Q: The target is a bacterial limonene-1,2-epoxide hydrolase domain-containing protein.

Target sequence: MTSTPTEVVSSFITSIEGRDAAAAVAHLSSQCEYDNVPIGKVHGRKAVLDILDPLLGSCSTVEWPVLRQATAGNLVFNERLDRFEMAHGWVELEVAGVFEVTNGEITLWRDYFDLATYQNQLPGS

Starting nanobody: QVQLQESGGGLVQAGDSLRLSCAASGRTSSIFAMGWFRQAPGKEREFVAGILLAFGLTHYADFVKGRFTISRDNVKNTVYLQMNSLKPEDTAVYYCAASREFFLLSSPEQVDYWGQGTQVTVSS

Predicted complex (target, then binder):
């Protein structure tokens, strides 16, 4: 029984929507690159956990609907609307994501989004 | 839960440099962003510089104009503010700030934890 790249990415997103950072990073390879293109990159499962755990813990609701998705071999491309309900209100970002999946694990998670849209939703912006 | 301790303030001459440090202790794993604010007498607390700890992305107030640099040492849970080419108008109490929010600090409303402050005085 093997998970397809599509199934791996879907399970990963489901874990994030469940606000379960440990379950989410279990889908990543030990050397996974997490790339928030307008912000920067981190490498490794622990580095990603150290970001996701406090992020998801600060949200009451996380909704990441996948609007479109295509798979080409070990690459998964999706368009999402990433929504986080935080103490100060909802933050909502349009995201294009690129994932590489090797041996049932995500080796690359790269998200493209508009940084100004992100910053305009901050308190006091 | 999180305590912030500033150090490195003092009295210097215009044109001098000074480096501030802020050490975080307690539940530091919940801290996503850190930065510096300052407050001159009779003024409101204003943003100086911020950093996202995991990514190293930095952000500066316009008045900094490349004179100050924020940096981090995640092993020591410490951020630094290197202040160069100091001017009398930089005289203020400098406050370390931290947030549990993913986003860059830019205003006092975004801060979850404040330090006690360290005085910087720049004489002409």
């Amino acid at each position: 029984m093997t998970s397809t790249p599509t199934e791996v990415v879907s399970s990963f997103i489901t874990s994030i929507e469940g606000r379960d950072a440990a379950a989410a990073v279990a889908h990543l390879s030990s050397q996974c690159e997490y790339d928030n293109v307008p912000i920067g990159k981190v490498h490794g499962r622990k580095a990603v956990l150290d970001i996701l755990d406090p992020l998801l813990g600060s949200c009451s609701t996380v909704e990441w609907p996948v609007l479109r998705q295509a798979t080409a071999g070990n690459l998964v491309f999706n368009e999402r609307l990433d929504r986080f309900e935080m103490a100060h209100g909802w933050v909502e970002l349009e995201v294009a994501g690129v994932f590489e999946v090797t041996n049932g694990e995500i080796t690359l998670w790269r998200d493209y989004f508009d940084l100004a849209t992100y910053q305009n939703q901050l308190p006091g912006s | 839960q999180v305590q912030l301790q500033e150090s490195g303030g003092g009295l210097v001459q215009a044109g001098d440099s000074l480096r501030l440090s802020c050490a975080a202790s307690g539940r530091t794993s919940s801290i996503f962003a850190m930065g510096w604010f300052r407050q001159a007498p009779g003024k409101e607390r204003e943003f100086v510089a911020g950093i996202l700890l995991a990514f190293g992305l930095t952000h500066y107030a316009d008045f900094v104009k490349g004179r100050f640099t924020i940096s981090r040492d995640n092993v020591k849970n410490t951020v630094y503010l290197q202040m160069n080419s100091l001017k009398p108008e930089d005289t203020a109490v400098y406050y370390c700030a931290a947030s549990r929010e993913f986003f860059l600090l830019s205003s006092p409303e975004q801060v979850d934890y404040w330090g006690q402050g360290t005085q910087v005085t720049v004489s002409s």

A: All structures and binding changes here are computed predictions, unconfirmed by measurement.

Q: Numbering each chain sequentially, the first trial makes binder substitutions F55W, L57I and S107Y. In CDR2, F55 rests against target N36, I39, G40, K41, V42 and I51, and L57 against target I39. In CDR3, S107 grazes target P123 and G124. Is the variant predicted to bind more strongly?

A: No, it is predicted to bind far more weakly, so the start remains the running best. No reliable pose emerges to show which substitution is responsible.

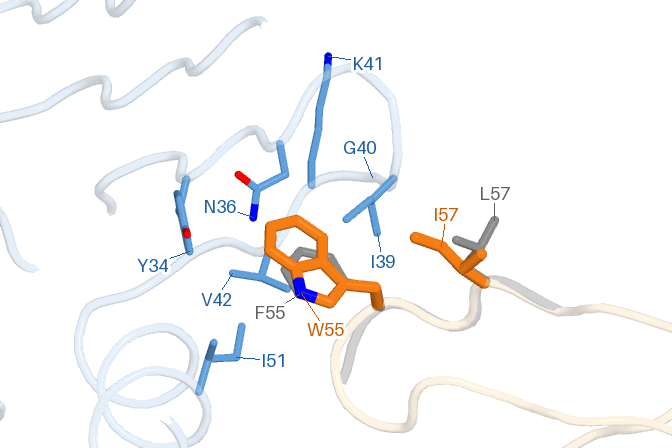
F55W and L57I are overlaid on the earlier pose near target I39, V42 and I51, with old side chains gray, new ones orange and target residues blue. These views use one predicted model apiece and draw its polar contacts as dashes; the discussion ignores those that don't recur across predictions.

Q: What is the expected effect of F55L, E101G and F102L? Binder F55 covers the target strand around I39. In CDR3, E101 brushes target M86 and H88, while F102 contacts target I39 and L55 and makes a backbone hydrogen bond to target Y118.

A: They are expected to diminish binding greatly and are dropped. The variant cannot be placed with confidence. Shrinking three side chains may remove too much contact surface.

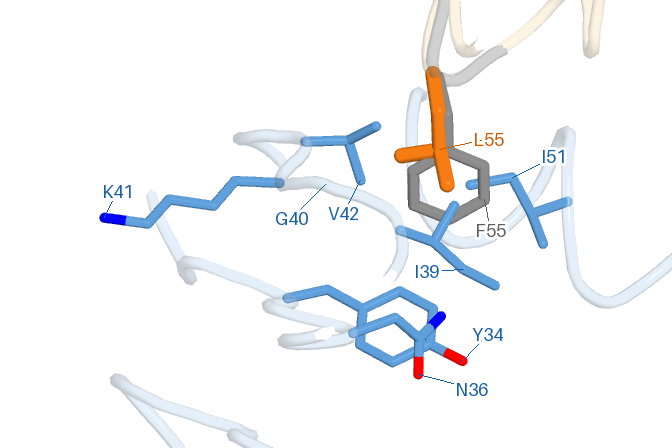
F55L is overlaid on the earlier pose beside target I39, V42 and I51.

Q: Binder F32, in CDR1, lies against target I51 and P54. In CDR3, F103 touches target L122, and Q110 touches target P123 and hydrogen-bonds to its backbone. With F32L, F103L and Q110F, would binding suffer?

A: Yes, predicted binding suffers badly, and the start stays. There is no dependable pose. Phenylalanine cannot replace glutamine's side-chain hydrogen bond, but the two lost rings could also matter.

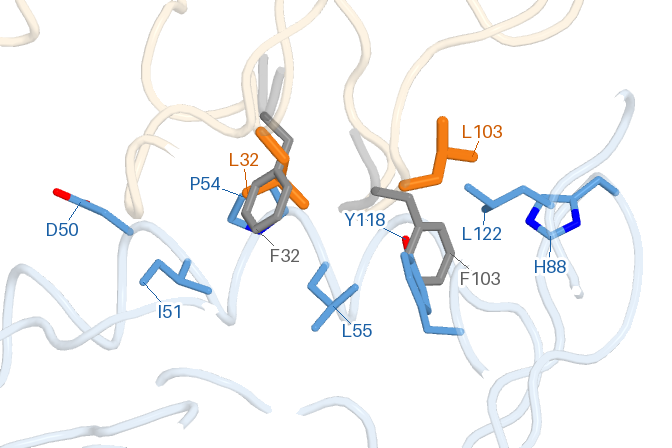
F103L and F32L appear with target I51, P54 and L122.

Q: Does a variant with S30W, F32M and F102L retain, exceed or fall short of the running best's binding? Binder S30, in CDR1, skims target P54, F32 meets target I51 and P54, and F102 meets target I39, L55 and Y118.

A: It exceeds it in the prediction and becomes the running best. Binder W30 still only skims target P54, and M32 keeps the ring's partners. L102 loses its packing but keeps the backbone bond to target Y118. Binder L104 now packs against target Q119, and E109 against target G124. CDR3 may settle better, though no single substitution can be credited.

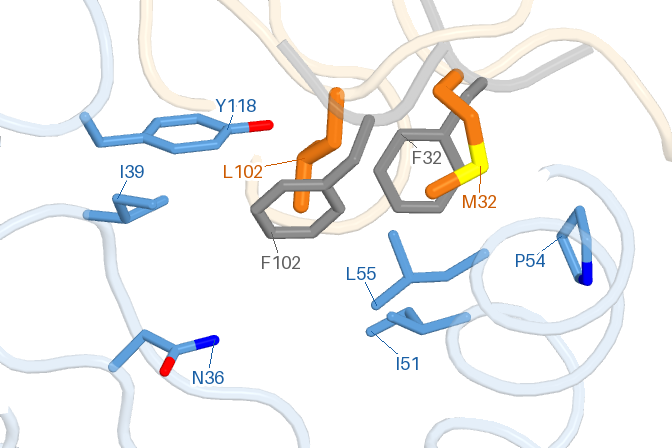
F32M and F102L appear with target I39, I51, P54 and Y118.

Q: Is F103G, which removes the binder ring touching target L122, likely to make the binder stickier?

A: No, it is predicted to be less sticky and is not kept. Binder G103 has no lasting contact, and the pose changes. With these neighbours, the ring may help position the loop.

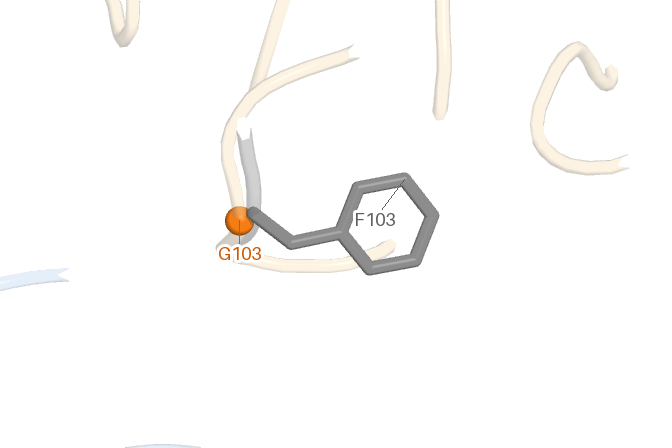
F103G is shown with the old binder laid onto the new pose.

Q: How do M32F, F103M and L104H together stack up against the running best? Binder M32 touches target I51 and P54, F103 touches target L122, and L104 has packing and a backbone hydrogen bond with target Q119.

A: They fall behind on predicted binding and are dropped. In a different pose, binder F32 only grazes target I39, M103 has no steady partner, and H104 contacts target D50 and bonds to its backbone. That new attachment seemingly fails to repay the losses.

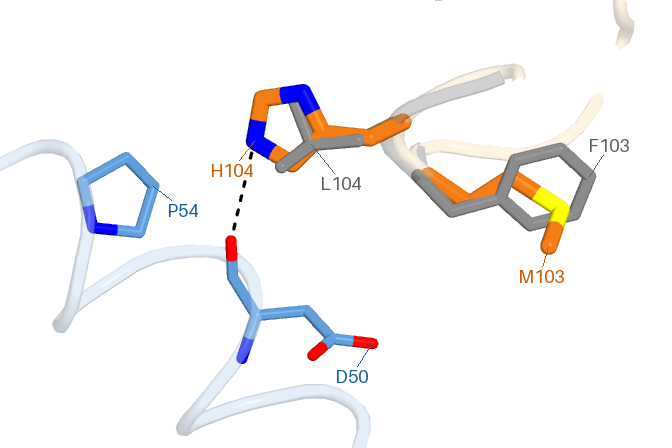
L104H and F103M appear with target D50 and P54, the old binder laid onto the new pose.

Q: Binder G56, in CDR2, has no consistent target contact. Is G56E predicted to bind more strongly?

A: No, far more weakly in the prediction, so glycine stays. No trustworthy pose or lost contact explains it. Glycine may permit a turn that positions binder F55, or the added charge may be unwelcome.

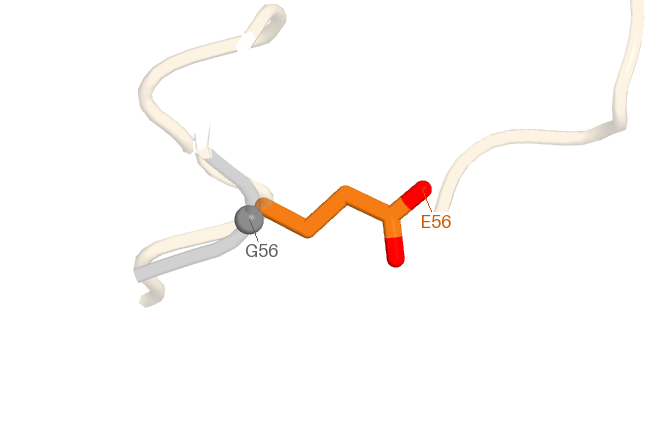
G56E is shown with no target residue close enough to draw.

Q: What effect is expected from F55W, E101K and F103L? Binder F55 sits on target N36, I39, G40, V42 and I51. E101 now contacts target M86 and hydrogen-bonds to target H88, and F103 meets target L122.

A: They are expected to diminish binding sharply, and none is kept. The complex is unresolved. Reversing the charge could disrupt the bond to target H88, but that change is not isolated.

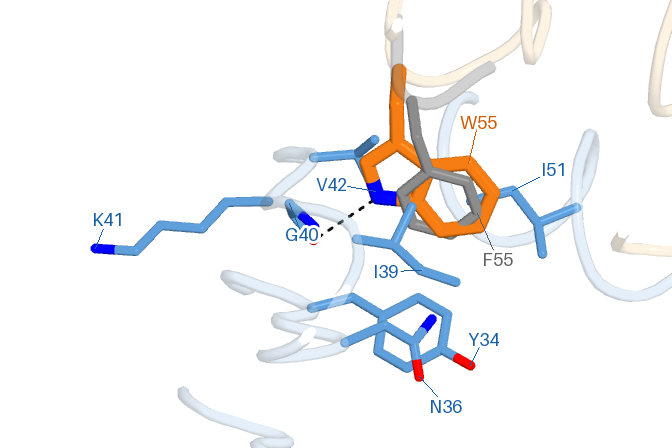
F55W appears with target N36, I39, V42 and I51.

Q: Would binding suffer with F55V, F103V and L104A? These binder positions contact the target's I39 patch, L122 and Q119, respectively.

A: Yes, modelled binding suffers heavily, and the running best stands. No convincing pose is found. All three side chains shrink, plausibly burying less hydrophobic surface.

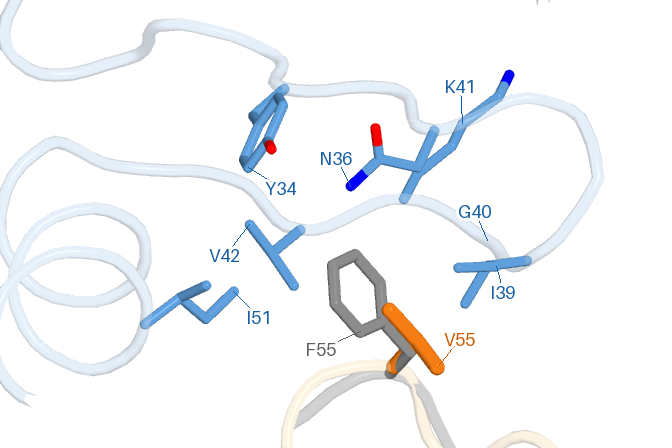
F55V is overlaid on the earlier pose near target I39, V42 and I51.

Q: E101F replaces the binder glutamate that touches target M86 and bonds to target H88. Does it retain, exceed or fall short of the running best?

A: It falls short on predicted binding and is dropped. The ring packs against target L122 and P123 instead, while the hydrogen bonds from binder L104 to target Q119 and binder Q110 to target P123 disappear. The new hydrophobic contact apparently cannot compensate for these polar links.

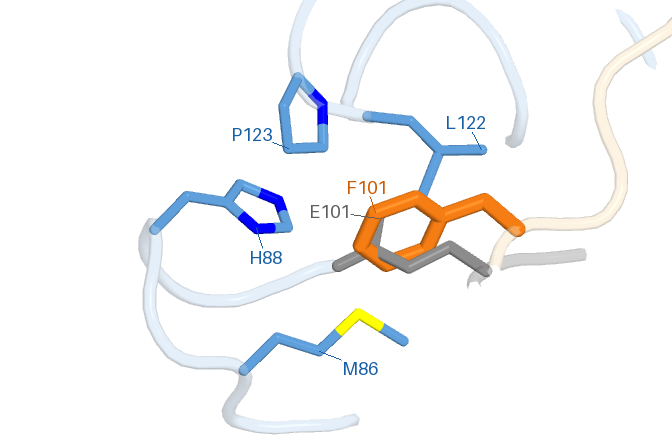
E101F appears among target M86, H88, L122 and P123.

Q: Binder L104 leans on target Q119 and forms a backbone bond with it. Is L104G likely to be stickier?

A: No, it is predicted to be much less sticky, so leucine stays. The pose is uncertain. Glycine can still form backbone bonds, so lost packing or a looser loop is the likelier cause.

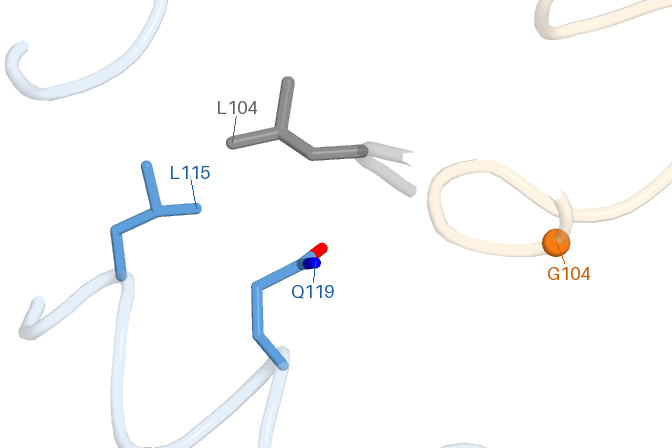
L104G is overlaid on the earlier pose beside target L115 and Q119.

Q: How does a variant with F55W, F103G and E109D compare with the running best? The old binder residues touch the target's I39 patch, L122 and G124, respectively.

A: It is far behind on computed binding and is discarded. Without a credible pose, the effects of the larger ring, more flexible loop and shorter acid cannot be separated.

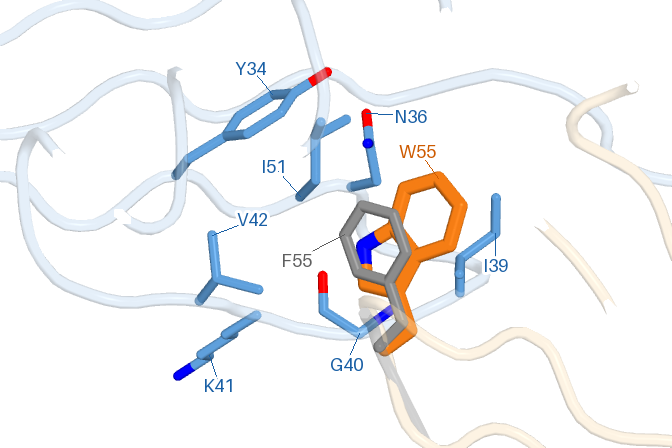
F55W is overlaid on the earlier pose by target I39, V42 and I51.

Q: Binder L57 touches target I39, F103 touches target L122, and D112, in CDR3, has no steady partner. Are L57F, F103G and D112N predicted to strengthen binding?

A: Yes, predicted binding is stronger, making this the running best. Binder F57 stays on target I39, now joined by binder L52. G103 grazes target Y118, Q119 and L122, N112 remains unengaged, and S107 gains a hydrogen bond to the backbone of target G124. Since F103G alone is unfavourable, its companions probably matter, perhaps through fuller packing around target I39.

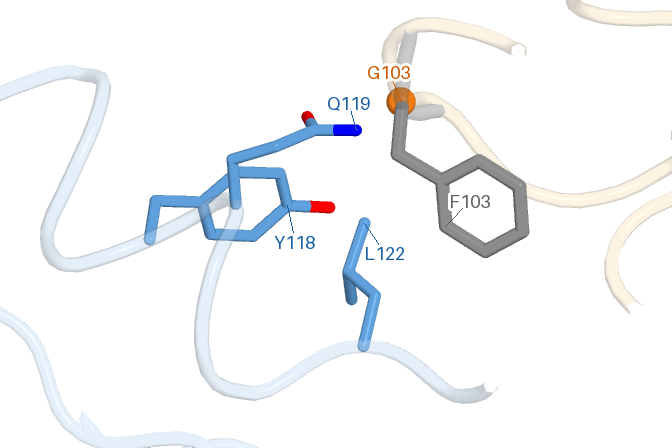
F103G appears with target Y118, Q119 and L122.

Q: What is the expected effect of F55W alone on this design? Binder F55 contacts target N36, I39, G40, V42 and I51.

A: It is expected to enhance binding and is carried forward. Binder W55 trades target N36 for K41 and keeps the rest. Binder M32 gains target L55. Binder E109 gains target P123 and bonds to the backbone of target G124, as S107 loses that bond. The broad indole may cover the strand better, suggesting that the earlier losses with tryptophan reflect the residues accompanying it.

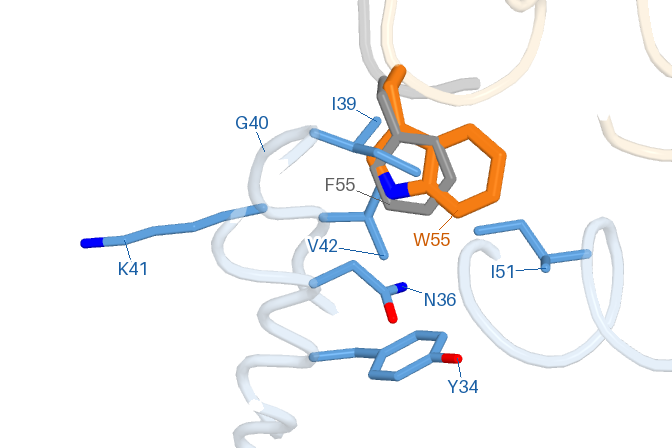
F55W appears against target I39, G40, K41, V42 and I51.

Q: Would W30S, L102Y and G103L make binding suffer? Binder W30 skims target P54, L102 has a backbone bond to target Y118, and G103 brushes target Y118, Q119 and L122.

A: Yes, predicted binding suffers greatly, and all are dropped. Binder S30 loses contact, Y102 adds target I51 and L55 and a bond to the I51 backbone, and L103 reaches target L122. Binder W55 gains target Y34 and N36, and S107 bonds to target G124 again. However, binder M32 loses target L55, while E109's packing and Q110's bond with target P123 both vanish. Those losses may outweigh the gains, but the contacts do not clearly explain so large a drop.

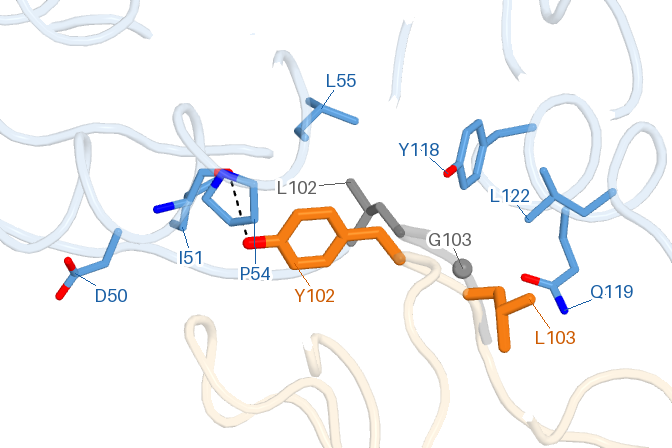
L102Y and G103L appear with target I51, L55, Y118 and L122.

Q: Binder W55 spans target I39 through V42, plus I51. Does W55L retain, exceed or fall short of the running best?

A: It falls far short in the prediction, so tryptophan stays. No secure pose remains. Leucine is also hydrophobic, which suggests that this patch needs a broad, flat ring.

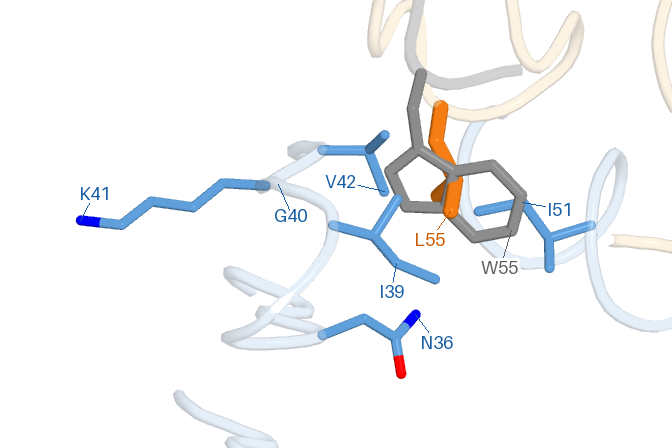
W55L appears beside target I39, G40, V42 and I51.

Q: Are L52Y, F57Y and L102P likely to make the binder stickier? Its CDR2 residues L52 and F57 contact target I39, and L102 has the backbone bond to target Y118.

A: No, it is predicted to be far less sticky, and the running best holds. With no reliable placement, the causes are tentative: hydroxyls may suit the nonpolar target I39 poorly, and proline restricts the backbone and removes its hydrogen-bond donor.

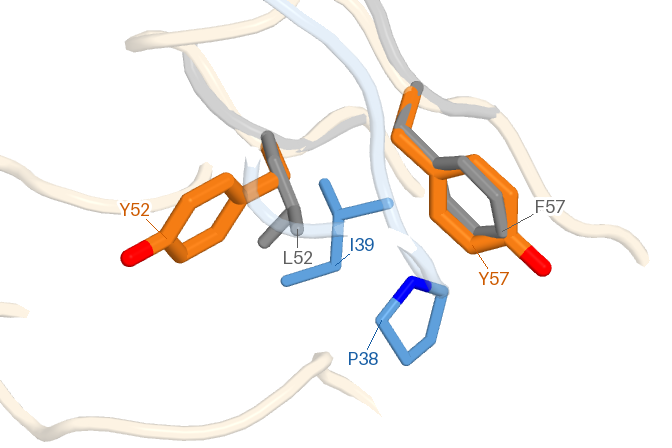
F57Y and L52Y are overlaid on the earlier pose near target P38 and I39.

Q: How do F57A, E101D and S107G stack up? Binder F57 rests on target I39, E101 bonds to target H88, and S107 touches target G124.

A: They are far behind on predicted binding and are not kept. The pose is undetermined. Alanine and glycine may give up packing, and aspartate may be too short to reach target H88.

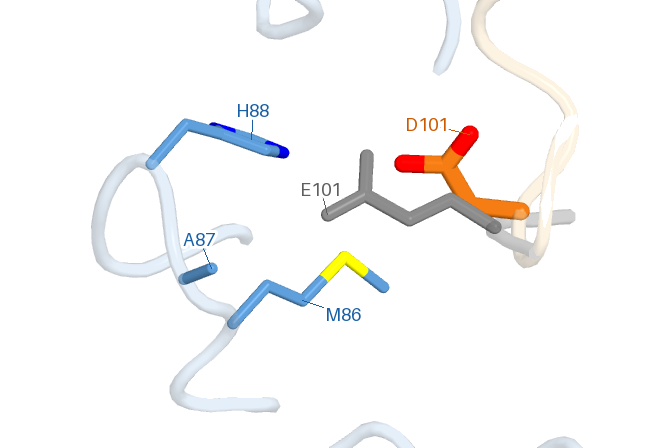
E101D is overlaid on the earlier pose near target M86, A87 and H88.

Q: Which design is best overall?

A: The one carrying S30W, F32M, F55W, L57F, F102L, F103G and D112N. It has a confidently modelled interface and is predicted to bind far better than the start.

Final sequence: QVQLQESGGGLVQAGDSLRLSCAASGRTSWIMAMGWFRQAPGKEREFVAGILLAWGFTHYADFVKGRFTISRDNVKNTVYLQMNSLKPEDTAVYYCAASRELGLLSSPEQVNYWGQGTQVTVSS

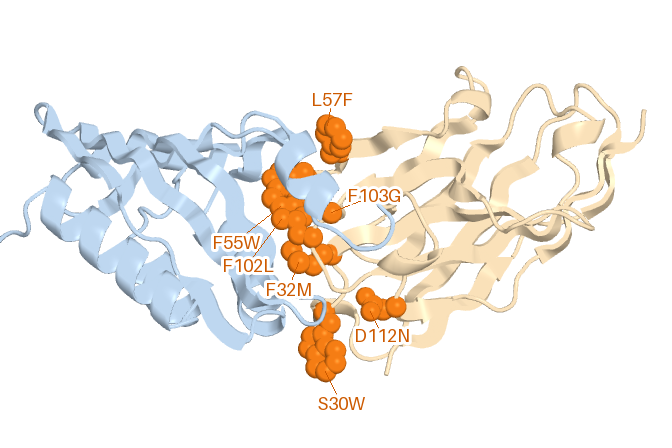
The final complex shows the target in pale blue and the binder in pale orange, with side chains changed from the start as orange spheres.

Q: What does this target want from a binder?

A: The predictions favor a hydrophobic CDR2 over target I39 through V42 and I51. That means a broad aromatic at binder position 55, tryptophan in the final setting, supported by L52, A54 and F57. Binder M32 adds flexible nonpolar packing against the target helix at P54 and L55.

In CDR3 they favor preserved hydrogen bonds: binder E101 to target H88, backbone bonds from binder L102 and L104 to target Y118 and Q119, and the long polar side chains of binder E109 and Q110 to the target backbone at G124 and P123.

Single substitutions argue against leucine at binder position 55, glutamate at 56, phenylalanine at 101 and glycine at 104. Glycine at 103 is favored only with suitable companions, and the predictions disfavor extra packing that costs the existing CDR3 hydrogen bonds to target Q119 or P123.